# Designing an antibody Fv against a LysM domain protein

The target is a LysM peptidoglycan-binding domain-containing protein from a Clostridiales bacterium.

Target sequence: MLEKRSAKFHRVEKGQTLADIAAYYSTSVYLLVKENGLKCPIFVGQVLIVPKERGNLYVVKEGDTKTLLCGSAERYEKLNGKSFYIGMRVLLQ

Starting Fv, numbered sequentially along each chain: VH: QVQLVESGGGVAQPGRSLRLSCAASGFSFVLSFMHWVRQAPGKGLEWVAGIDPEGNLAYYTDSVKGRFTISRDNSRSTLYLDINSLRAEDTAVYYCARVDILSDDNALDLWGLGTLVTVSS VL: DIQVTQSPSSLSAFVGDRVTITCRASQGIDDDLNWYQQKPGRAPKLLISSASRLQRGVPSRFTASGSGTHFTLTISSLQPEDFATYYCQQAYNVSRLAFGGGTKVDIK

Predicted complex (target, then binder):
């Protein structure tokens, strides 16, 4: 793989989850699903479009808010969707 | 047909264990944050437990921590609640419900019909 | 943890009356507040999501508003089929849901 983390496409390998793939490319599961229109489980050999939105991944901690992390709930939700919970890996930009 | 169907309720003695199941169909289970919500007779709704789409992170209300275990089997589109050390106050109708992680509204938009757990000596 | 407090706990009203139910959150939750209707012997049904978004099939006499910590559900002209218990629910932190205590609406 010549450009691992900067690749535009990803071929699903055995044992990979959406969370694994999103983490590898420094993006969110929300964007990965949205960009690919995913409605079914991923399968080995499937080619996914890797989202252009990539950046710092952060694990939500006690006391965090969407506004504290991303400046506003709207900015957070554009990158991560509505989901927010302690332990969630989220994309900051 | 999009639905959730609970099973495994019944009458049990205090201190015993019970497994509740919730079978999902007609939607992508792996894209859902799943919850158990219970309702004691004549009382309001009480959130009990939640589990992330991957099944890696589980959350519990304080009164059930250490006794209840939420889990999921994504290959079978099934949610579980293992209830150990049953107490009289656990008597309730138990609902499973989902939040679609792709929705714009973060709501429990799909509920099962519920399964009754009765704890009596 | 985010708590939600619902008032009143119960009310009785005539058909055609305007009814308002209030929900307050212990901290700001943006628009992440949902409303449910539950009829006796049935599972809850989502009425309103994201503070104000009316669900498909819900009559237009139901409206809701609010953000931050103060939220309301209004039934503009109460109908016999609106006899139910109504719950608000915070959904800001999906790992720690919380329901209000419920409002039982009796029609006289």
């Amino acid at each position: 793989m010549l450009e691992k983390r900067s690749a535009k496409f990803h071929r699903v390998e055995k044992g990979q989850t959406l969370a694994d793939i999103a983490a590898y490319y420094s993006t969110s599961v929300y964007l990965l699903v949205k960009e690919n229109g995913l409605k079914c489980p991923i399968f080995v050999g499937q080619v996914l479009i890797v989202p252009k939105e990539r950046g710092n991944l952060y694990v939500v901690k006690e006391g965090d808010t969407k506004t504290l992390l991303c400046g506003s709930a709207e900015r957070y939700e554009k990158l991560n969707g509505k989901s927010f919970y302690i332990g969630m890996r989220v994309l900051l930009q | 047909q999009v639905q959730l169907v609970e099973s495994g309720g019944g009458v049990a003695q205090p201190g015993r264990s019970l497994r509740l199941s919730c079978a999902a169909s007609g939607f992508s289970f792996v894209l859902s944050f799943m919850h158990w919500v219970r309702q004691a007779p004549g009382k309001g709704l009480e959130w009990v437990a939640g589990i992330d789409p991957e099944g890696n992170l589980a959350y519990y209300t304080d009164s059930v921590k250490g006794r209840f275990t939420i889990s999921r089997d994504n290959s079978r589109s099934t949610l579980y609640l293992d209830i150990n050390s049953l107490r009289a106050e656990d008597t309730a109708v138990y609902y499973c419900a989902r939040v679609d992680i792709l929705s714009d509204d973060n709501a429990l938009d799909l509920w099962g019909l519920g399964t009754l757990v009765t704890v009596s000596s | 943890d985010i708590q939600v407090t619902q008032s009143p706990s119960s009310l009785s009203a005539f058909v055609g009356d305007r009814v308002t139910i209030t929900c307050r959150a212990s901290q700001g939750i943006d628009d992440d507040l949902n409303w449910y209707q539950q009829k006796p012997g049935r599972a809850p049904k989502l009425l309103i999501s994201s503070a104000s978004r009316l669900q498909r099939g819900v009559p237009s006499r139901f409206t809701a508003s609010g953000s931050g910590t103060h939220f309301t559900l209004t039934i503009s002209s109460l109908q016999p089929e609106d006899f139910a218990t109504y719950y608000c629910q915070q959904a800001y932190n999906v790992s720690r849901l919380a329901f209000g205590g419920g409002t039982k609406v009796d029609i006289k």

All structures and binding changes here are computed predictions rather than measurements.

## Round 1

Q: In the starting template, heavy E54 rests against target T17 and A19, while light Y92 contacts target T65, K66 and F84 and hydrogen-bonds to the K66 backbone. Is binding preserved, improved, or reduced following heavy E54->A and light Y92->W?

A: Greatly reduced, the prediction says, so the template stays. The variant cannot be placed confidently on the target. Losing the glutamate or enlarging the ring could each be responsible.

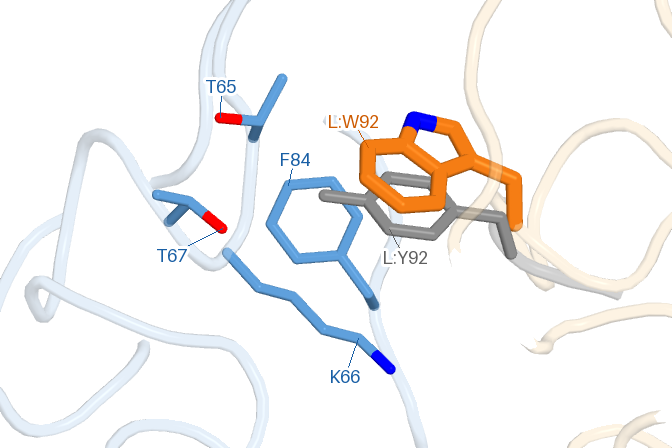
Light Y92->W is overlaid on the template's pose, with the old side chain gray, the new one orange, and target T65, K66, T67 and F84 blue. Each close-up shows one of several predicted models, with close polar atoms joined by dashes; a bond that most other predictions lack is treated as absent in the text.

## Round 2

Q: Heavy S103 and light S50 both graze target K82. Is the variant with heavy S103->G and light S50->F a weaker or stronger partner?

A: Far weaker, it appears from the model, and neither edit is kept. No reliable pose emerges. Glycine may loosen CDR-H3, or phenylalanine may crowd the target lysine.

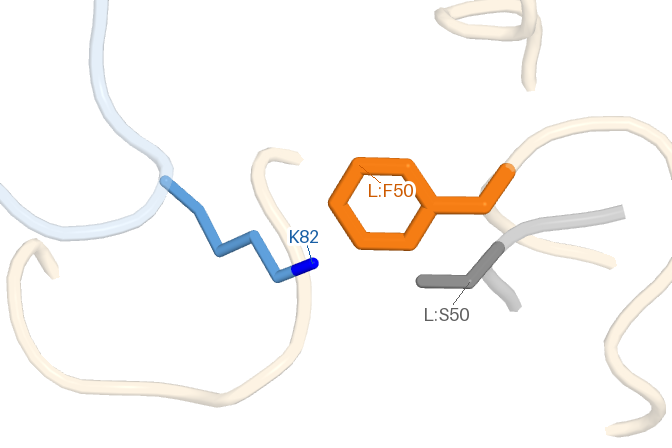
Light S50->F is shown beside target K82.

## Round 3

Q: Heavy D52 lies against target Y85, and heavy I101 brushes target Y30 and S83. Could you help me understand how heavy D52->Q and I101->A affect recognition?

A: Predicted recognition suffers badly, and both edits are dropped. The variant's placement is uncertain, so contacts cannot show whether the lost charge or the lost hydrophobic bulk matters more.

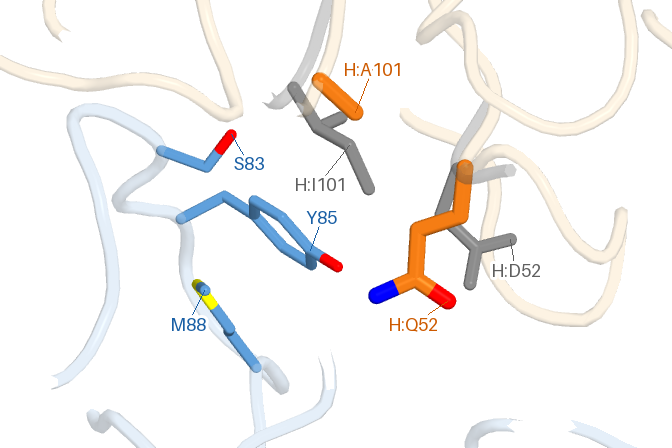
Heavy D52->Q and I101->A are overlaid on the template's pose near target S83, Y85 and M88.

## Round 4

Q: Light D31 forms a salt bridge with target K82, and light N93 skims target F84, Y85 and I86. True or false: light D31->E with N93->H makes a weaker binder?

A: True, it is predicted to be much weaker, and the template stands. The model settles on no dependable arrangement. A longer acid might misalign the salt bridge, or the histidine ring might fit poorly.

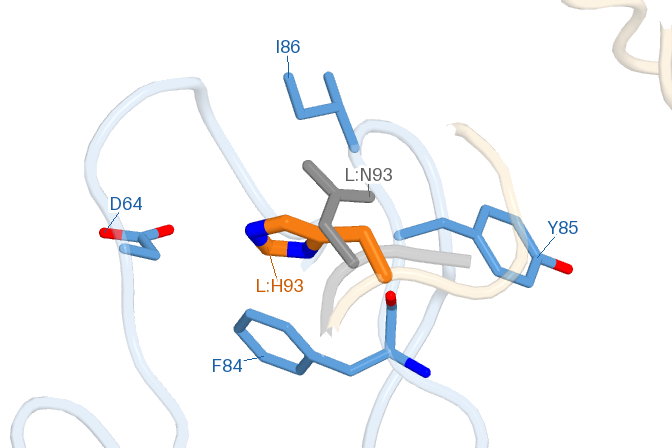
Light N93->H appears with target D64, F84, Y85 and I86.

## Round 5

Q: Heavy P53 lightly touches target Y85, and light V94 shares a backbone hydrogen bond with target F84. Is binding preserved, improved, or reduced following heavy P53->F and light V94->Q?

A: Improved in the prediction, and both edits enter the template. Light Q94 keeps the backbone bond, hydrogen-bonds to target S83 and leans on target Y85, while light S95 gains a hydrogen bond to the target I86 backbone. Heavy F53 still only grazes target Y85. A closer fit of CDR-L3 may explain the gain, though neither edit is tested alone.

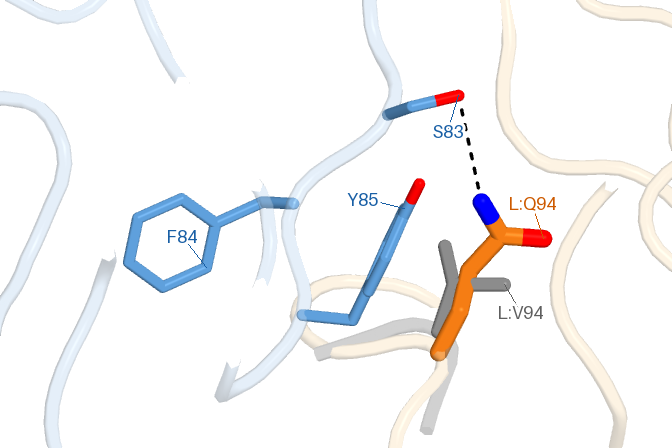
Light V94->Q is shown with target S83, F84 and Y85.

## Round 6

Q: Heavy N106 sits against target K82 and hydrogen-bonds to its backbone. Is the heavy N106->S variant a weaker or stronger partner?

A: Apparently neither, as modelled, so the template keeps asparagine. Serine holds the contact without the hydrogen bond, and heavy I101 now meets target V33. The bond seems dispensable, or the new packing offsets its loss.

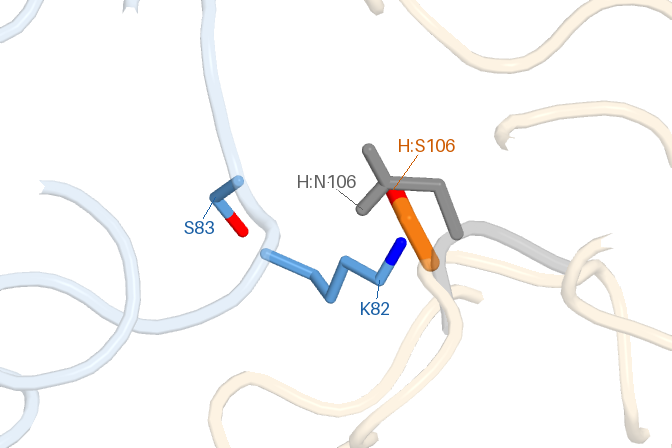
Heavy N106->S appears beside target K82 and S83.

## Round 7

Q: Heavy D52, in CDR-H2, rests on target Y85. What does heavy D52->E do to recognition of the target?

A: Predicted recognition improves, and the edit is carried forward. Glutamate still contacts target Y85, while heavy L57 and light Q94 lose their packing on that ring and heavy I101 reaches target V33. The longer acid may let the interface settle differently, but the contacts offer no clear explanation.

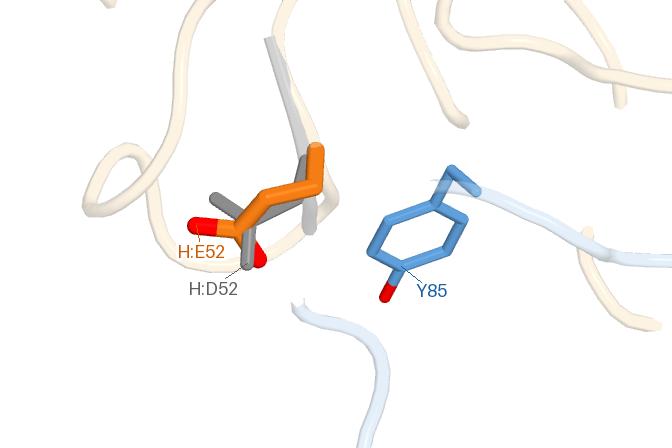
Heavy D52->E is shown next to target Y85.

## Round 8

Q: Heavy F53 now lies against target Y85, and light Q94 bonds backbone to backbone with target F84. True or false: heavy F53->W with light Q94->K weakens binding?

A: True, computed binding falls sharply, and the template is unchanged. Both new residues contact target S83 and Y85. Light K94 keeps the backbone bond and hydrogen-bonds to target S83, and heavy S28 meets target K39. These added contacts do not explain the loss. Tryptophan may be too bulky, or a positive charge may be unwelcome on this lysine-rich target surface.

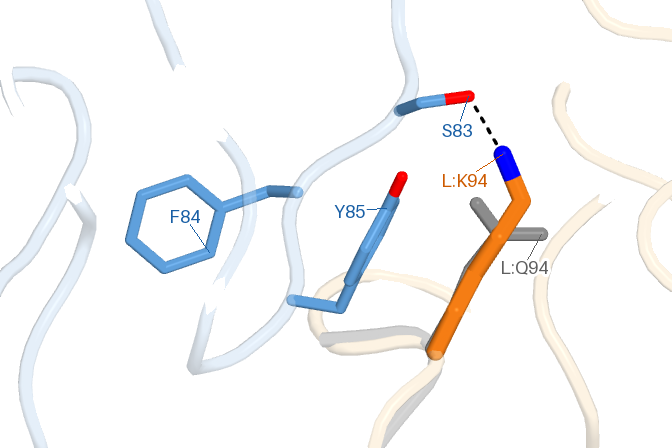
Light Q94->K appears with target S83, F84 and Y85.

## Round 9

Q: Heavy S28 skims target K39, C40 and P41, while heavy L102 presses on target Y30, V33 and K34. Is binding preserved, improved, or reduced following heavy S28->A and L102->S?

A: Improved, by prediction, and both edits join the template. Heavy A28 settles on target C40, and heavy S102 only brushes target V33. Heavy L31 and I101 lose their packing on target V33, and the latter also leaves target V29. Heavy D104 gains a hydrogen bond to target Y30 and light D30 meets target A73, although light D31 nears the like-charged target E77. A polar contact may suit this target helix better than hydrophobic bulk, but the two edits cannot be separated.

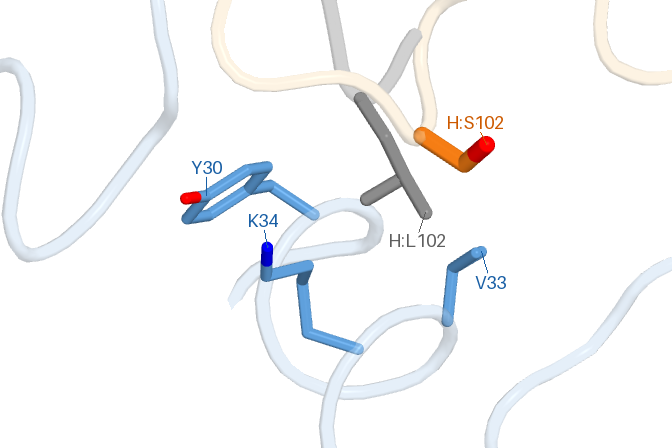
Heavy L102->S is shown with target Y30, V33 and K34.

## Round 10

Q: Light Y92 contacts target T65, K66 and F84 and hydrogen-bonds to the K66 backbone. Is the light Y92->L variant a weaker or stronger partner?

A: Neither, the prediction suggests, and tyrosine stays. Leucine loses the hydrogen bond and only grazes target K66 and F84, while light N93 moves against F84, perhaps compensating. The tyrosine seems less essential than its contacts imply.

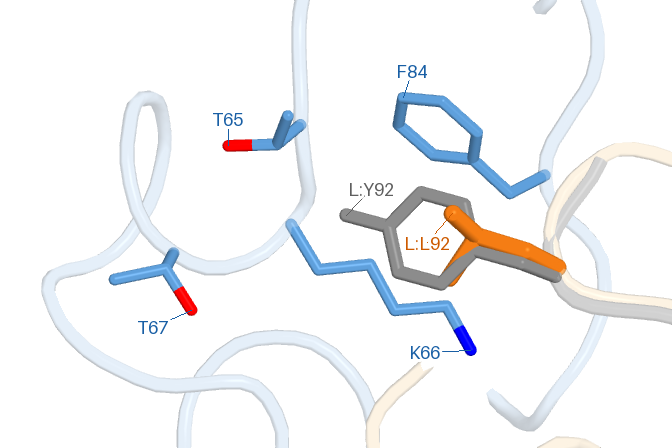
Light Y92->L appears among target T65, K66, T67 and F84.

## Round 11

Q: Heavy L57 rests against target G87. How does heavy L57->N affect recognition?

A: Modelled recognition looks essentially the same, and the template retains leucine. Asparagine makes only glancing contact with target G87, so close packing here probably contributes little.

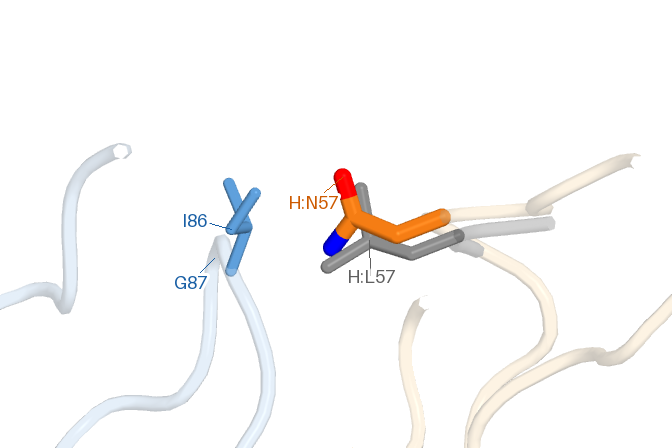
Heavy L57->N is shown beside target I86 and G87.

## Round 12

Q: Heavy N106 touches target K82, while light L97 has no consistent target contact. True or false: heavy N106->S with light L97->W makes a weaker binder?

A: True, it is expected to be weaker, and neither edit is adopted. Serine still touches target K82, and tryptophan finds no lasting contact. Since the serine edit alone is neutral in round 6, suspicion falls on tryptophan.

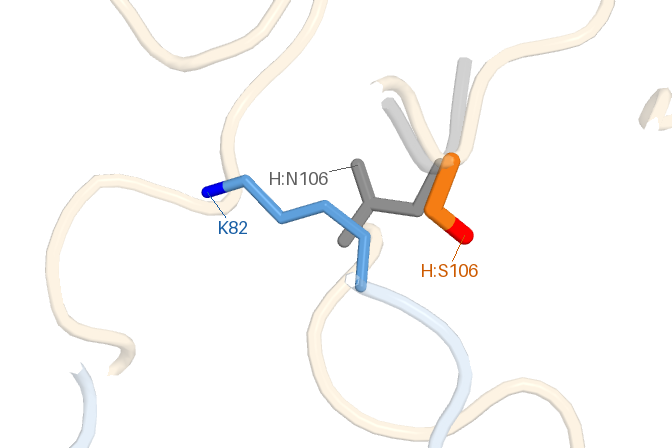
Heavy N106->S appears next to target K82.

## Round 13

Q: Light L97, in CDR-L3, has no regular partner on the target. Is binding preserved, improved, or reduced following light L97->W alone?

A: Reduced in the model, so leucine remains. Tryptophan makes no steady contact either. Light N93 gains contact with target F84 and light R96 a salt bridge to target E62, but heavy D104 loses its hydrogen bond to target Y30 and light Y92 leaves target T65. The large ring probably acts indirectly, by shifting neighbouring loops.

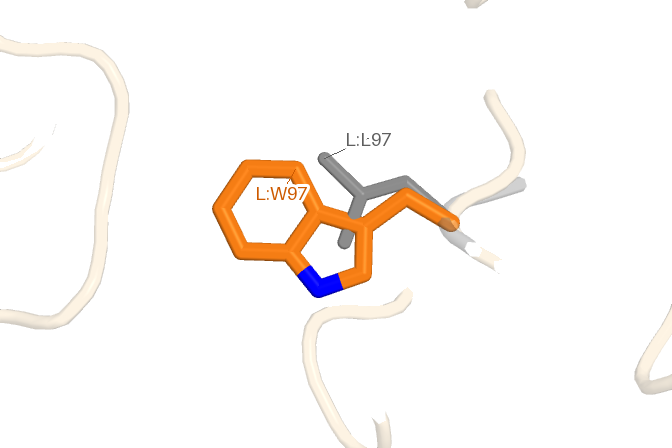
Light L97->W is shown with no target residue close enough to draw.

## Round 14

Q: Heavy Y59 lies against target Y85, and both it and light S95 hydrogen-bond to the target I86 backbone. Is the variant with heavy Y59->L and light S95->D a weaker or stronger partner?

A: Much weaker, according to the prediction, and both edits are discarded. Heavy L59 loses steady contact, and light D95 touches target Y85 and I86 without a hydrogen bond. Heavy L57 gains target Y85, but heavy V30 loses its packing on target P41, as does light Y92 on target T65 and K66. Losing the bonds to the target backbone is a plausible cause, though neither edit is isolated.

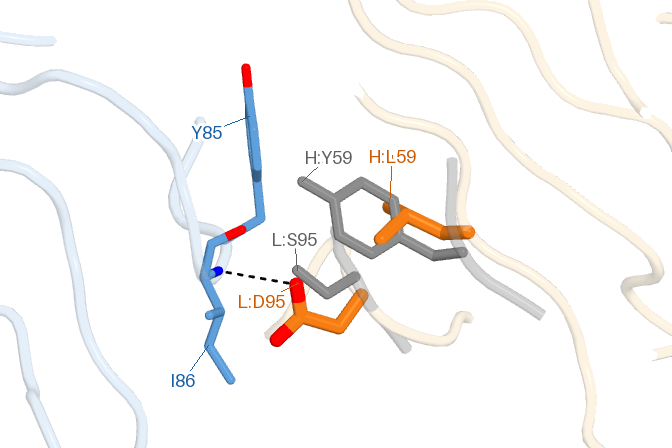
Light S95->D and heavy Y59->L appear with target Y85 and I86.

## Round 15

Q: Heavy N106 contacts target K82, while heavy A107 has no stable target contact. What effect do heavy N106->S and A107->Y have on recognition?

A: Predicted recognition suffers, and the template stands. Serine keeps its contact and tyrosine finds no steady one. Light S95 gains target Y85, while light D30 loses target A73. Given round 6, tyrosine's bulk is the likelier cause, though it is never tested alone.

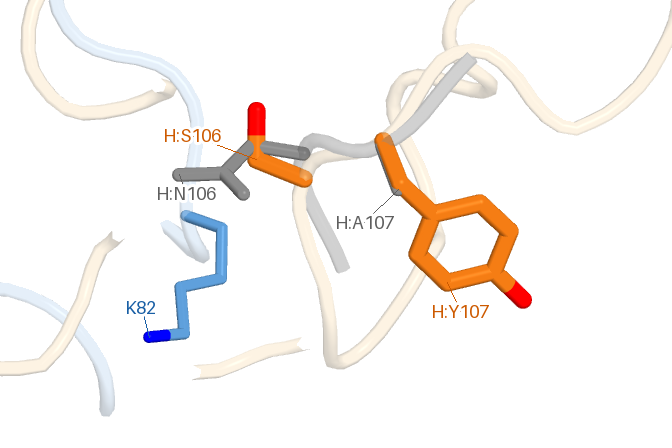
Heavy N106->S and A107->Y are shown with target K82.

## The final design

The best design is the round 9 template, predicted to bind far better than the start. It carries heavy S28->A, D52->E, P53->F and L102->S, plus light V94->Q.

Final sequence: VH: QVQLVESGGGVAQPGRSLRLSCAASGFAFVLSFMHWVRQAPGKGLEWVAGIEFEGNLAYYTDSVKGRFTISRDNSRSTLYLDINSLRAEDTAVYYCARVDISSDDNALDLWGLGTLVTVSS VL: DIQVTQSPSSLSAFVGDRVTITCRASQGIDDDLNWYQQKPGRAPKLLISSASRLQRGVPSRFTASGSGTHFTLTISSLQPEDFATYYCQQAYNQSRLAFGGGTKVDIK

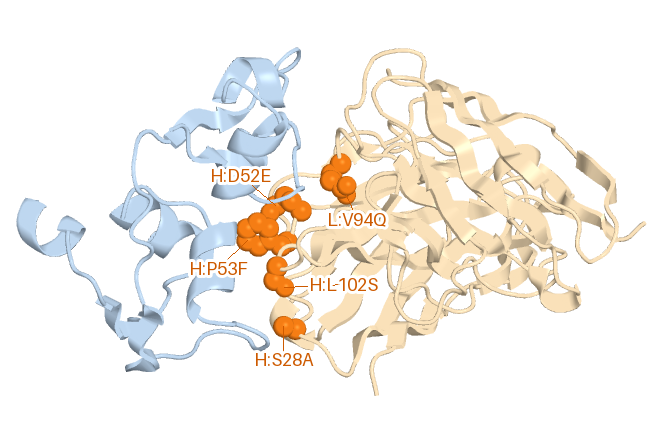
The whole final complex shows the target in pale blue, the binder in pale orange, and side chains that differ from the start as orange spheres.

## What this target wants

The predictions favor a grip on the target stretch from F84 to G87. Aromatic heavy F33 and Y59, the longer acid at heavy E52, and neutral light Q94 surround target Y85, while heavy Y59 and light Q94 and S95 hydrogen-bond to the adjoining backbone. Acids meet the target's lysines: light D31 and D32 at K82, light D32 at K66, and heavy D104 at K34. Small residues at heavy 28 and 102 are favored as a pair, as is heavy F53 with light Q94. Light 92 tolerates leucine, heavy 57 asparagine and heavy 106 serine.

The predictions disfavor tryptophan at light 97. With less certainty, because the edits come in pairs, they also argue against large rings at heavy 107 or light 50, tryptophan at heavy 53 with lysine at light 94, and giving up the hydrogen bonds to target I86.